Researcher: The target is a DUF1857 family protein, with this sequence: MIYSTATIPVNPAVETTLTREQVWKGLELKARDARLFLPPGLCTRCDVTEESETHFVREVTIAGADLREIITLEPLKKVTFFQATGPREGAIVNELFEDEAGELQLRFYCYIGLRGKKPDGPEEQAEQEQFDSDNGYKAALTSTLKRTRELVAEGKL

The starting minibinder is: YEELKRYLEESPELSVAEKIQIVMDTLDNAEQVIELIAHVYKLEGKGEALALRFAKNTIIMWAT

Modeller: All structures and binding effects here are predicted by computation, not measured in a laboratory.

Researcher: Does predicted binding rise after V33I+W62Y?

Modeller: No, it stays about flat. The binder's Ile33 keeps valine's contact with target Leu42 and reaches Pro39. Its Tyr62 covers target Ala140 and Ser143, as tryptophan does, and adds Ala139. Both mutations preserve the side chain's character, which may be why little changes. The starting design remains the incumbent.

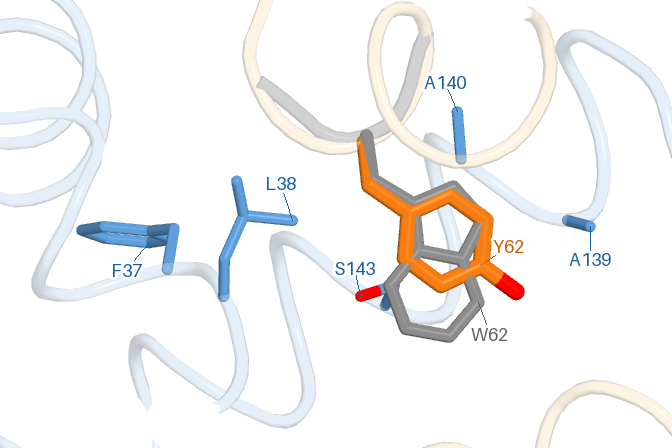
W62Y near target Ala139, Ala140 and Ser143, with the old side chain gray, the new one orange and target residues blue. Each close-up shows one of several predicted models, with close polar atoms joined by dashes; the text goes by what most predictions agree on, which may be fewer bonds.

Researcher: Any predicted binding penalty from A30I+N57G+I59V?

Modeller: Yes, a large one, and the variant cannot be placed reliably on the target. In the incumbent, Asn57 hydrogen-bonds to target Arg88 and Gln130, while Ala30 and Ile59 lie against target Leu42. Glycine cannot make those side-chain bonds and tends to loosen helices, but the blame could be shared.

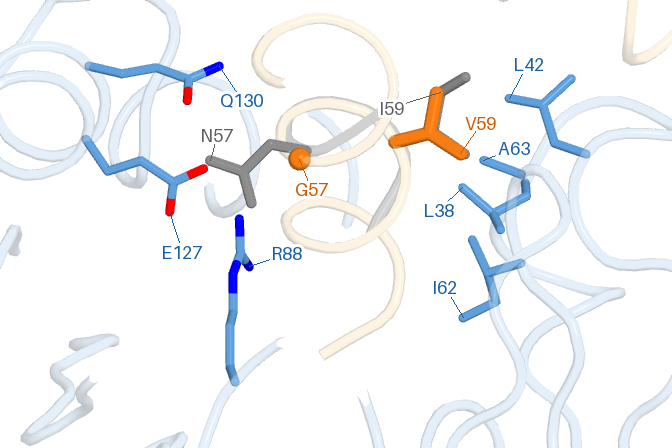
I59V and N57G with target Leu38, Leu42, Arg88 and Gln130.

Researcher: Does Y1L+L43Q strengthen binding in the model?

Modeller: Yes, it strengthens predicted binding greatly, and this variant becomes the incumbent. Neither binder position touches the target consistently, before or after, so the contacts don't explain the gain. An effect on the binder's own fold is possible.

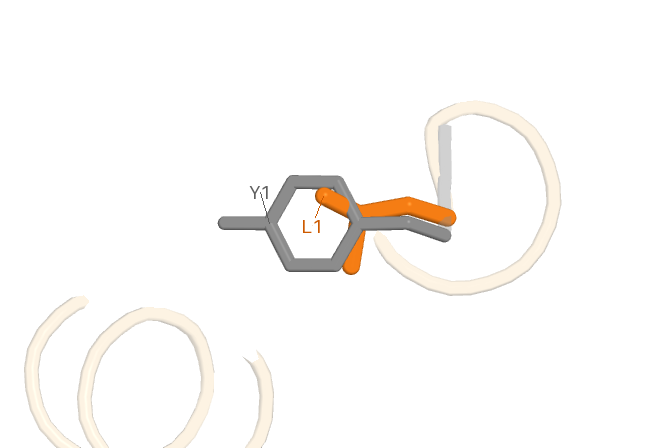
Y1L, with no target residue close enough to draw.

Researcher: What consequence is I20L+I59Q+A63D expected to have?

Modeller: Predicted binding becomes much weaker, with no dependable bound arrangement, so the incumbent stays. Its Ile20 only grazes target Asn135, but its Ile59 and Ala63 both rest on target Leu38. Putting a polar and a charged side chain against that greasy surface is a plausible cause.

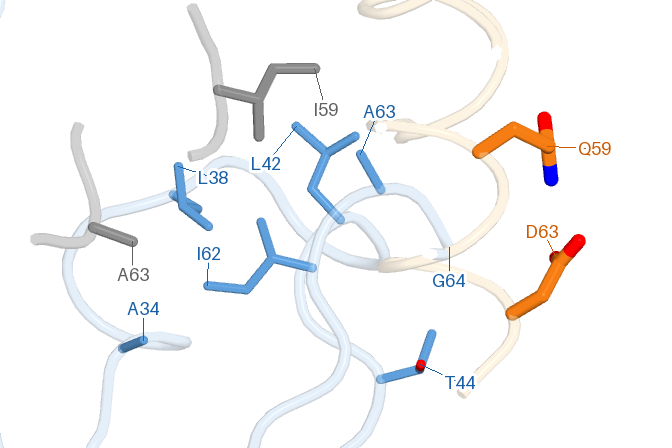
A63D and I59Q laid onto the earlier design's pose, near target Leu38, Leu42 and Ile62.

Researcher: Should the binder bind better with A17F+A30F?

Modeller: No, it is predicted to bind worse, and both are dropped. Binder Phe17 reaches beyond alanine's partner, target Asn135, to Ala139 and Thr142, while binder Phe30 trades target Gly41 for Ala63. However, the binder's Tyr41 loses its hydrogen bond to target Asn135. The added bulk may disturb neighbouring contacts.

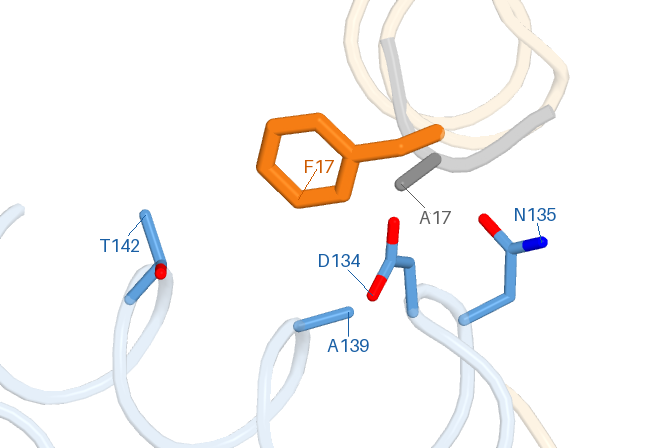
A17F with target Asp134, Asn135, Ala139 and Thr142.

Researcher: Does computed binding rise after R53Q+K56A+M61D?

Modeller: No, it stays roughly level, and the incumbent holds. Binder position 53 lets go of target Glu123, and position 56 now only brushes target Ala63. The binder's Met61 lies against target Gln130, Phe131 and Gly136, whereas Asp61 forms a salt bridge with target Arg88. That charge pair may offset the lost packing.

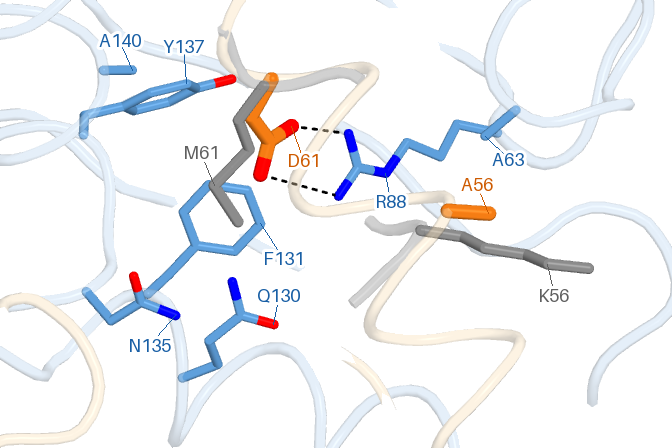
M61D and K56A with target Ala63, Arg88, Gln130 and Phe131.

Researcher: Any modelled penalty from A30G+K56Y+A63E?

Modeller: Yes, a heavy one, so none is kept. Binder Gly30 retains little of alanine's contact with target Gly41 and Leu42, while Tyr56 meets target Ala63 as lysine does. The binder's Glu63 gains a salt bridge to target Arg58 but also approaches target Glu69. Repulsion between those acids may contribute, as may glycine's flexibility in the binder's third helix.

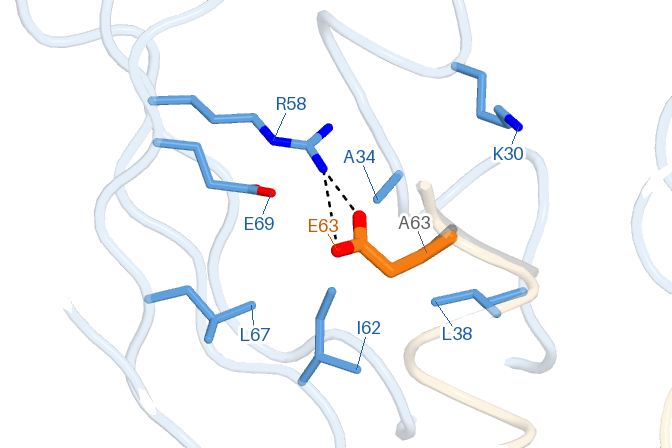
A63E with target Leu38, Arg58, Ile62 and Glu69.

Researcher: Is A17S+I20Y predicted to strengthen binding?

Modeller: No, it gets much weaker, and the incumbent stands. Binder Ser17 adds target Asp134 to the existing Asn135 contact, and binder Tyr20 presses on Asn135 where isoleucine merely skims it. No contact is lost, so the interface offers no clear explanation.

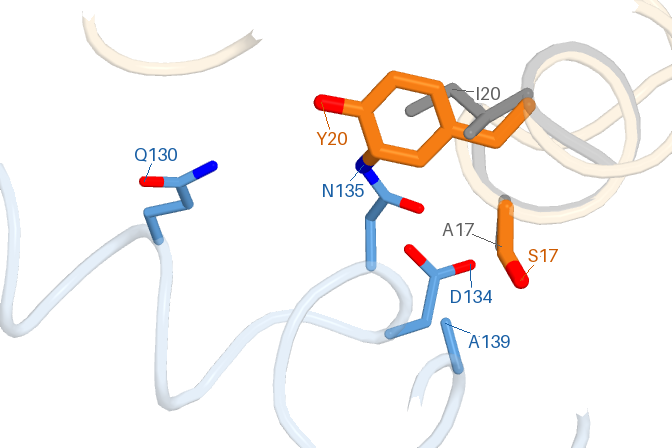
A17S and I20Y near target Asp134 and Asn135.

Researcher: What does D28S+A30Y+I59L do to predicted binding?

Modeller: Very little, so the incumbent is unchanged. Binder Ser28 keeps aspartate's contact with target Pro40, and Tyr30 shifts from target Gly41 to Ala63 while holding Leu42. Binder Leu59 also holds Leu42 but gives up target Leu38 and Ala63. Staying hydrophobic may be enough there, and a ring at binder position 30 is not always costly.

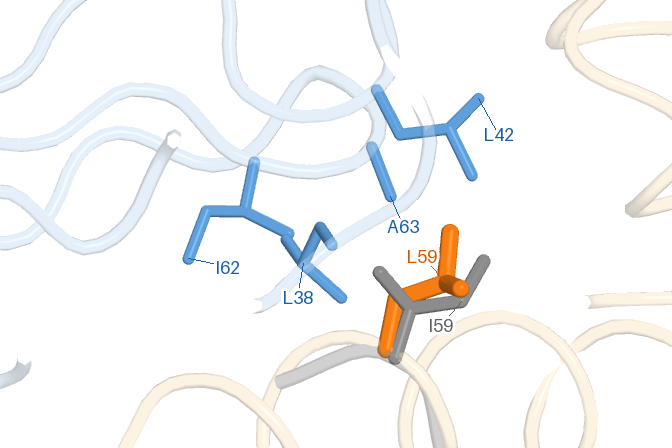
I59L with target Leu38, Leu42, Ile62 and Ala63.

Researcher: Does the binder bind better with I34T+A63L, by prediction?

Modeller: No, far worse, and the variant is set aside. Binder Thr34 loses isoleucine's contacts with target Leu42 and Ala63. Binder Leu63 keeps the backbone hydrogen bond to target Arg58 but moves from target Leu38 toward Val60, Ile62 and Leu67. That looks like a good hydrophobic match, yet leucine may be too large to let the helix settle.

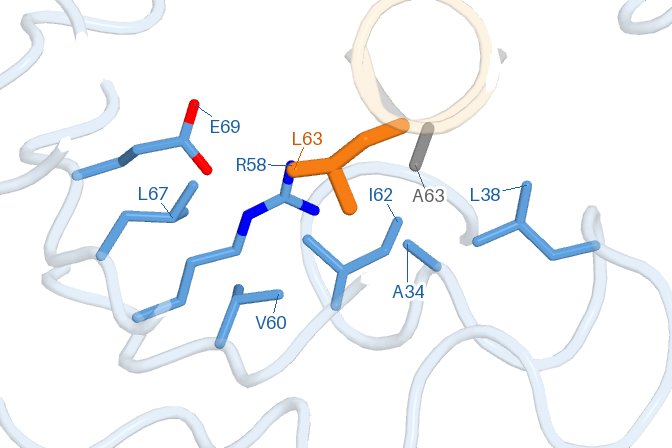
A63L with target Leu38, Arg58, Val60, Ile62 and Leu67.

Researcher: Does expected binding rise after R53P+W62L?

Modeller: No, it falls, leaving the incumbent in place. Binder Pro53 loses arginine's contact with target Glu123, and proline can distort a helix. Binder Leu62 keeps target Ala140 and gains Leu38 but leaves Ser143, which both tryptophan and tyrosine reach. Either mutation could be responsible.

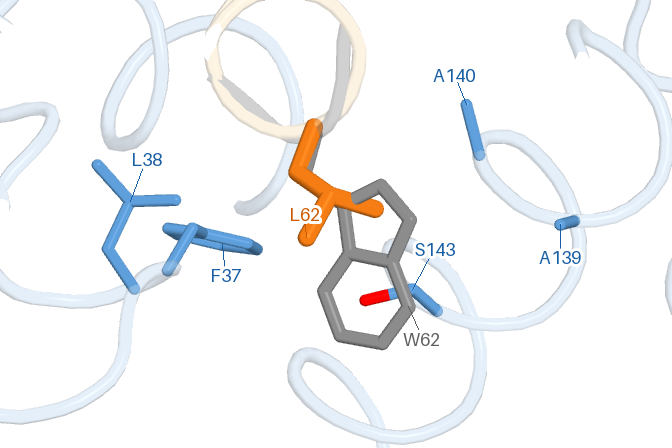
W62L with target Leu38, Ala140 and Ser143.

Researcher: Any predicted penalty from I34T+Y41F+I60Y?

Modeller: None; it's a bonus, and all three pass into the new incumbent. Binder Thr34 only just reaches target Leu42, and Phe41 stays against target Asn135 without tyrosine's hydrogen bonds. The added contact comes mainly at binder position 60. Isoleucine there meets target Ile62, whereas tyrosine spreads across target Leu67, Arg88 and Ile92 and hydrogen-bonds to Gln83. A broad ring plausibly fills that surface better. Since Thr34 is tolerated here, suspicion for the I34T+A63L result falls more on the leucine.

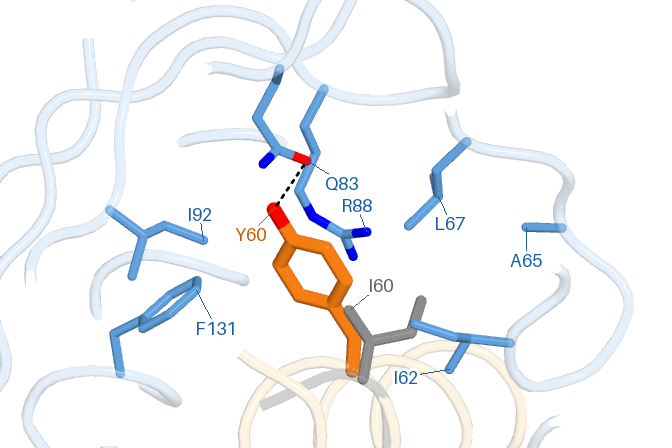
I60Y with target Ile62, Leu67, Gln83, Arg88 and Ile92.

Researcher: Does M24V+K56D strengthen modelled binding?

Modeller: No, it gets far weaker, and neither is retained. Binder positions 24 and 56 still touch target Pro39 and Ala63, respectively, but the binder's Arg53 loses its packing with target Glu123, and its Ile59 leaves target Ala63. Valine and aspartate both favor helices less than the residues they replace, so the binder's shape may suffer.

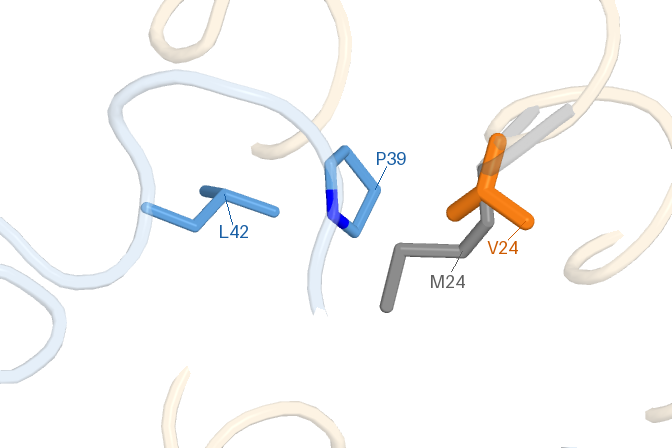
M24V with target Pro39 and Leu42.

Researcher: What is the predicted consequence of E31D+F41Y+Y60I?

Modeller: Binding is expected to weaken, so the incumbent stays. Binder position 31 has no lasting target contact either way. The restored Tyr41 hydrogen-bonds to target Gln130, but the binder's Ile60 retreats to target Ile62, abandoning Leu67, Gln83, Arg88 and Ile92. That supports a ring at position 60, though it doesn't isolate the effect.

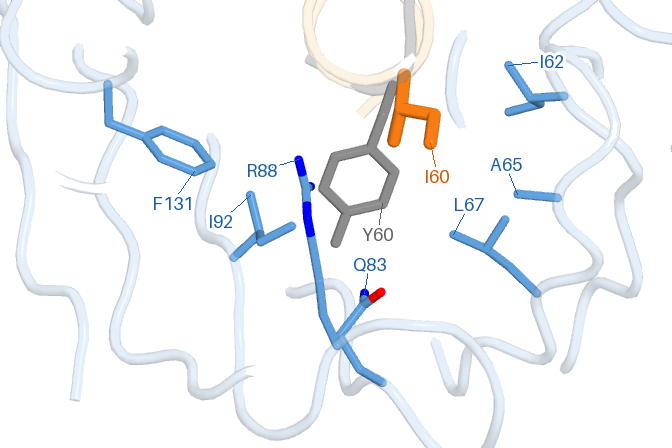
Y60I with target Ile62, Leu67, Gln83, Arg88 and Ile92.

Researcher: Is the binder expected to bind better with T34I+Y60F?

Modeller: No, about the same, and the incumbent keeps its place. Binder Ile34 regains fuller contact with target Leu42. Binder Phe60 covers target Leu67, Arg88 and Ile92 as tyrosine does, and touches Gln83 without a hydrogen bond. Unless the mutations cancel, the ring seems to matter more than its hydroxyl.

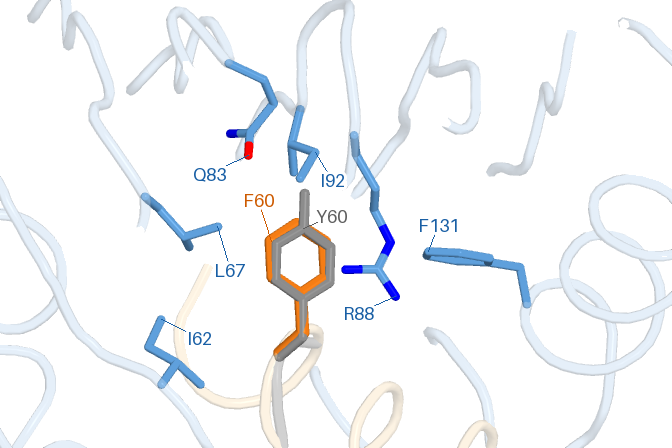
Y60F with target Leu67, Gln83, Arg88 and Ile92.

Researcher: Does predicted binding rise after F54I+N57S+Y60A?

Modeller: No, it falls sharply, and all three are discarded. Binder Ile54 still meets target Ala126 and Gln130 but loses the backbone hydrogen bond to Gln130. Binder Ser57 bonds to target Glu127 in place of Arg88 and Gln130, and Ala60 leaves the ring's site nearly empty. The fourth helix probably loses too much grip at once.

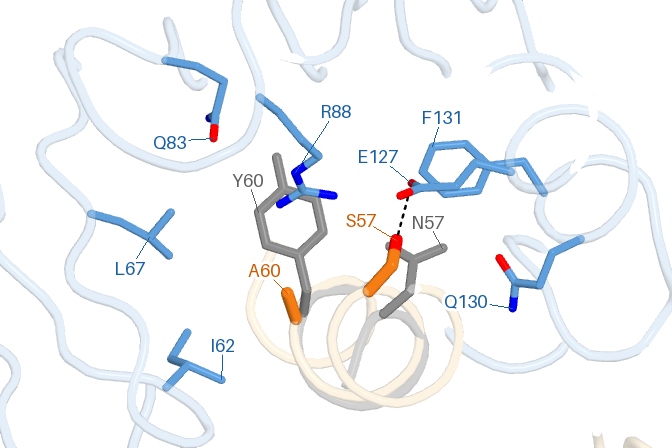
N57S and Y60A with target Leu67, Arg88, Glu127 and Gln130.

Researcher: Any computed penalty from R53M+A63E?

Modeller: Yes, a severe one, with no trustworthy placement on the target, so the incumbent remains. Methionine cannot reproduce the salt bridge from binder Arg53 to target Glu127, although an earlier variant tolerates glutamine there. The likelier culprit is glutamate replacing the binder's small Ala63 beside target Ile62. Every variant that enlarges this alanine fares much worse, though always with other mutations present.

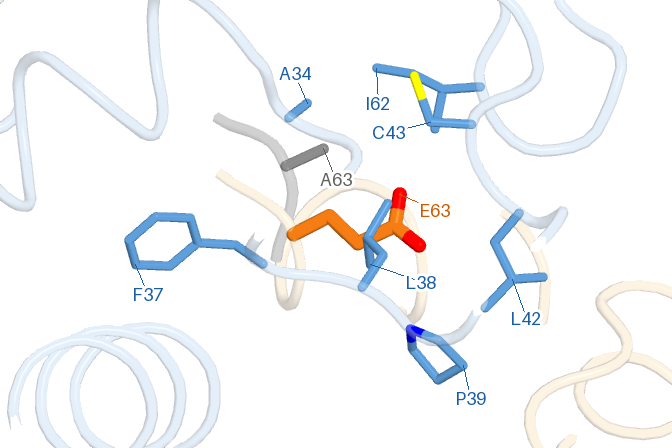
A63E laid onto the earlier design's pose, near target Phe37, Leu38 and Ile62.

Researcher: Does V16A+F54T+T58Y strengthen binding in the predictions?

Modeller: No, it gets weaker, and the variant is not adopted. Binder Ala16 has only slight contact with target Asn135, where valine sits against it. Binder Thr54 keeps the backbone bond to target Gln130 but loses Ala126. Binder Tyr58 exchanges threonine's hydrogen bond to Gln130 for contact with target Asn135 and Ala139. A looser hold around Gln130 may be the cost.

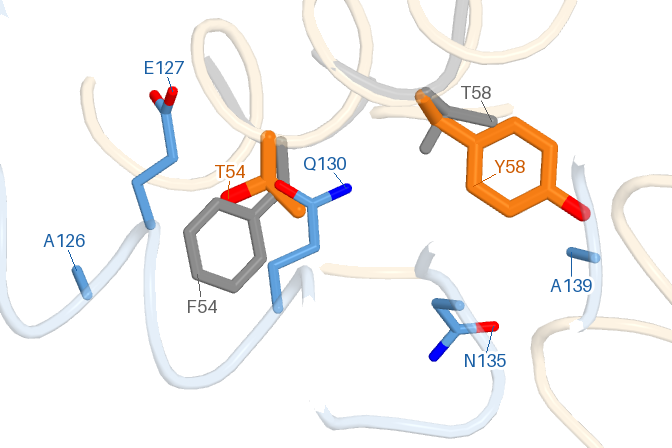
F54T and T58Y with target Ala126, Gln130, Asn135 and Ala139.

Researcher: Which design is best overall?

Modeller: The one carrying Y1L+I34T+Y41F+L43Q+I60Y. Its interface is modelled with confidence, and it is predicted to bind far better than the start. Its sequence is: LEELKRYLEESPELSVAEKIQIVMDTLDNAEQVTELIAHVFKQEGKGEALALRFAKNTIYMWAT

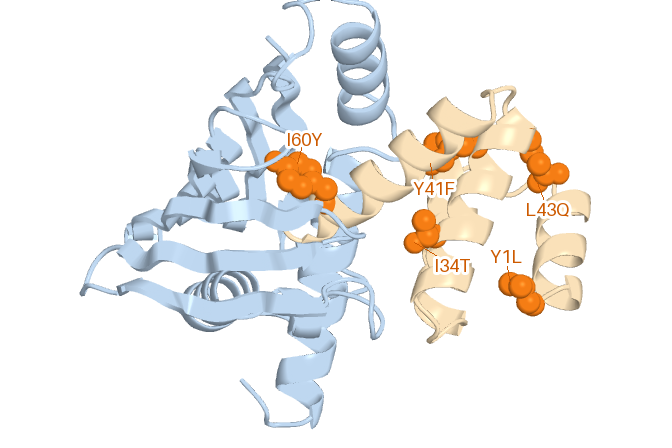
The final complex, with the target pale blue, the binder pale orange and side chains that differ from the start as orange spheres.

Researcher: What does this target want from a binder?

Modeller: The predictions favor an interface carried by the binder's fourth helix. They favor tyrosine or phenylalanine at binder position 60, over target Leu67, Arg88 and Ile92, and a hydrophobic residue at 59, facing target Leu42. Around target Gln130, they favor keeping the binder's Phe54 and the hydrogen-bonding Asn57 and Thr58. Binder position 62 suits an aromatic side chain over target Ala140 and Ser143, and 63 does best as alanine, with its backbone bonded to target Arg58. Binder position 61 appears more flexible, accepting methionine or an aspartate paired with target Arg88. Away from the interface, the binder's Leu1 and Gln43 are worth keeping together.

The predictions argue against larger or acidic residues at binder position 63, a polar one at 59, shrinking 57 or 60, and glycine or proline within the helices. Because these mutations all come in combinations, each single-position preference is an inference, and extra contacts alone do not guarantee better predicted binding.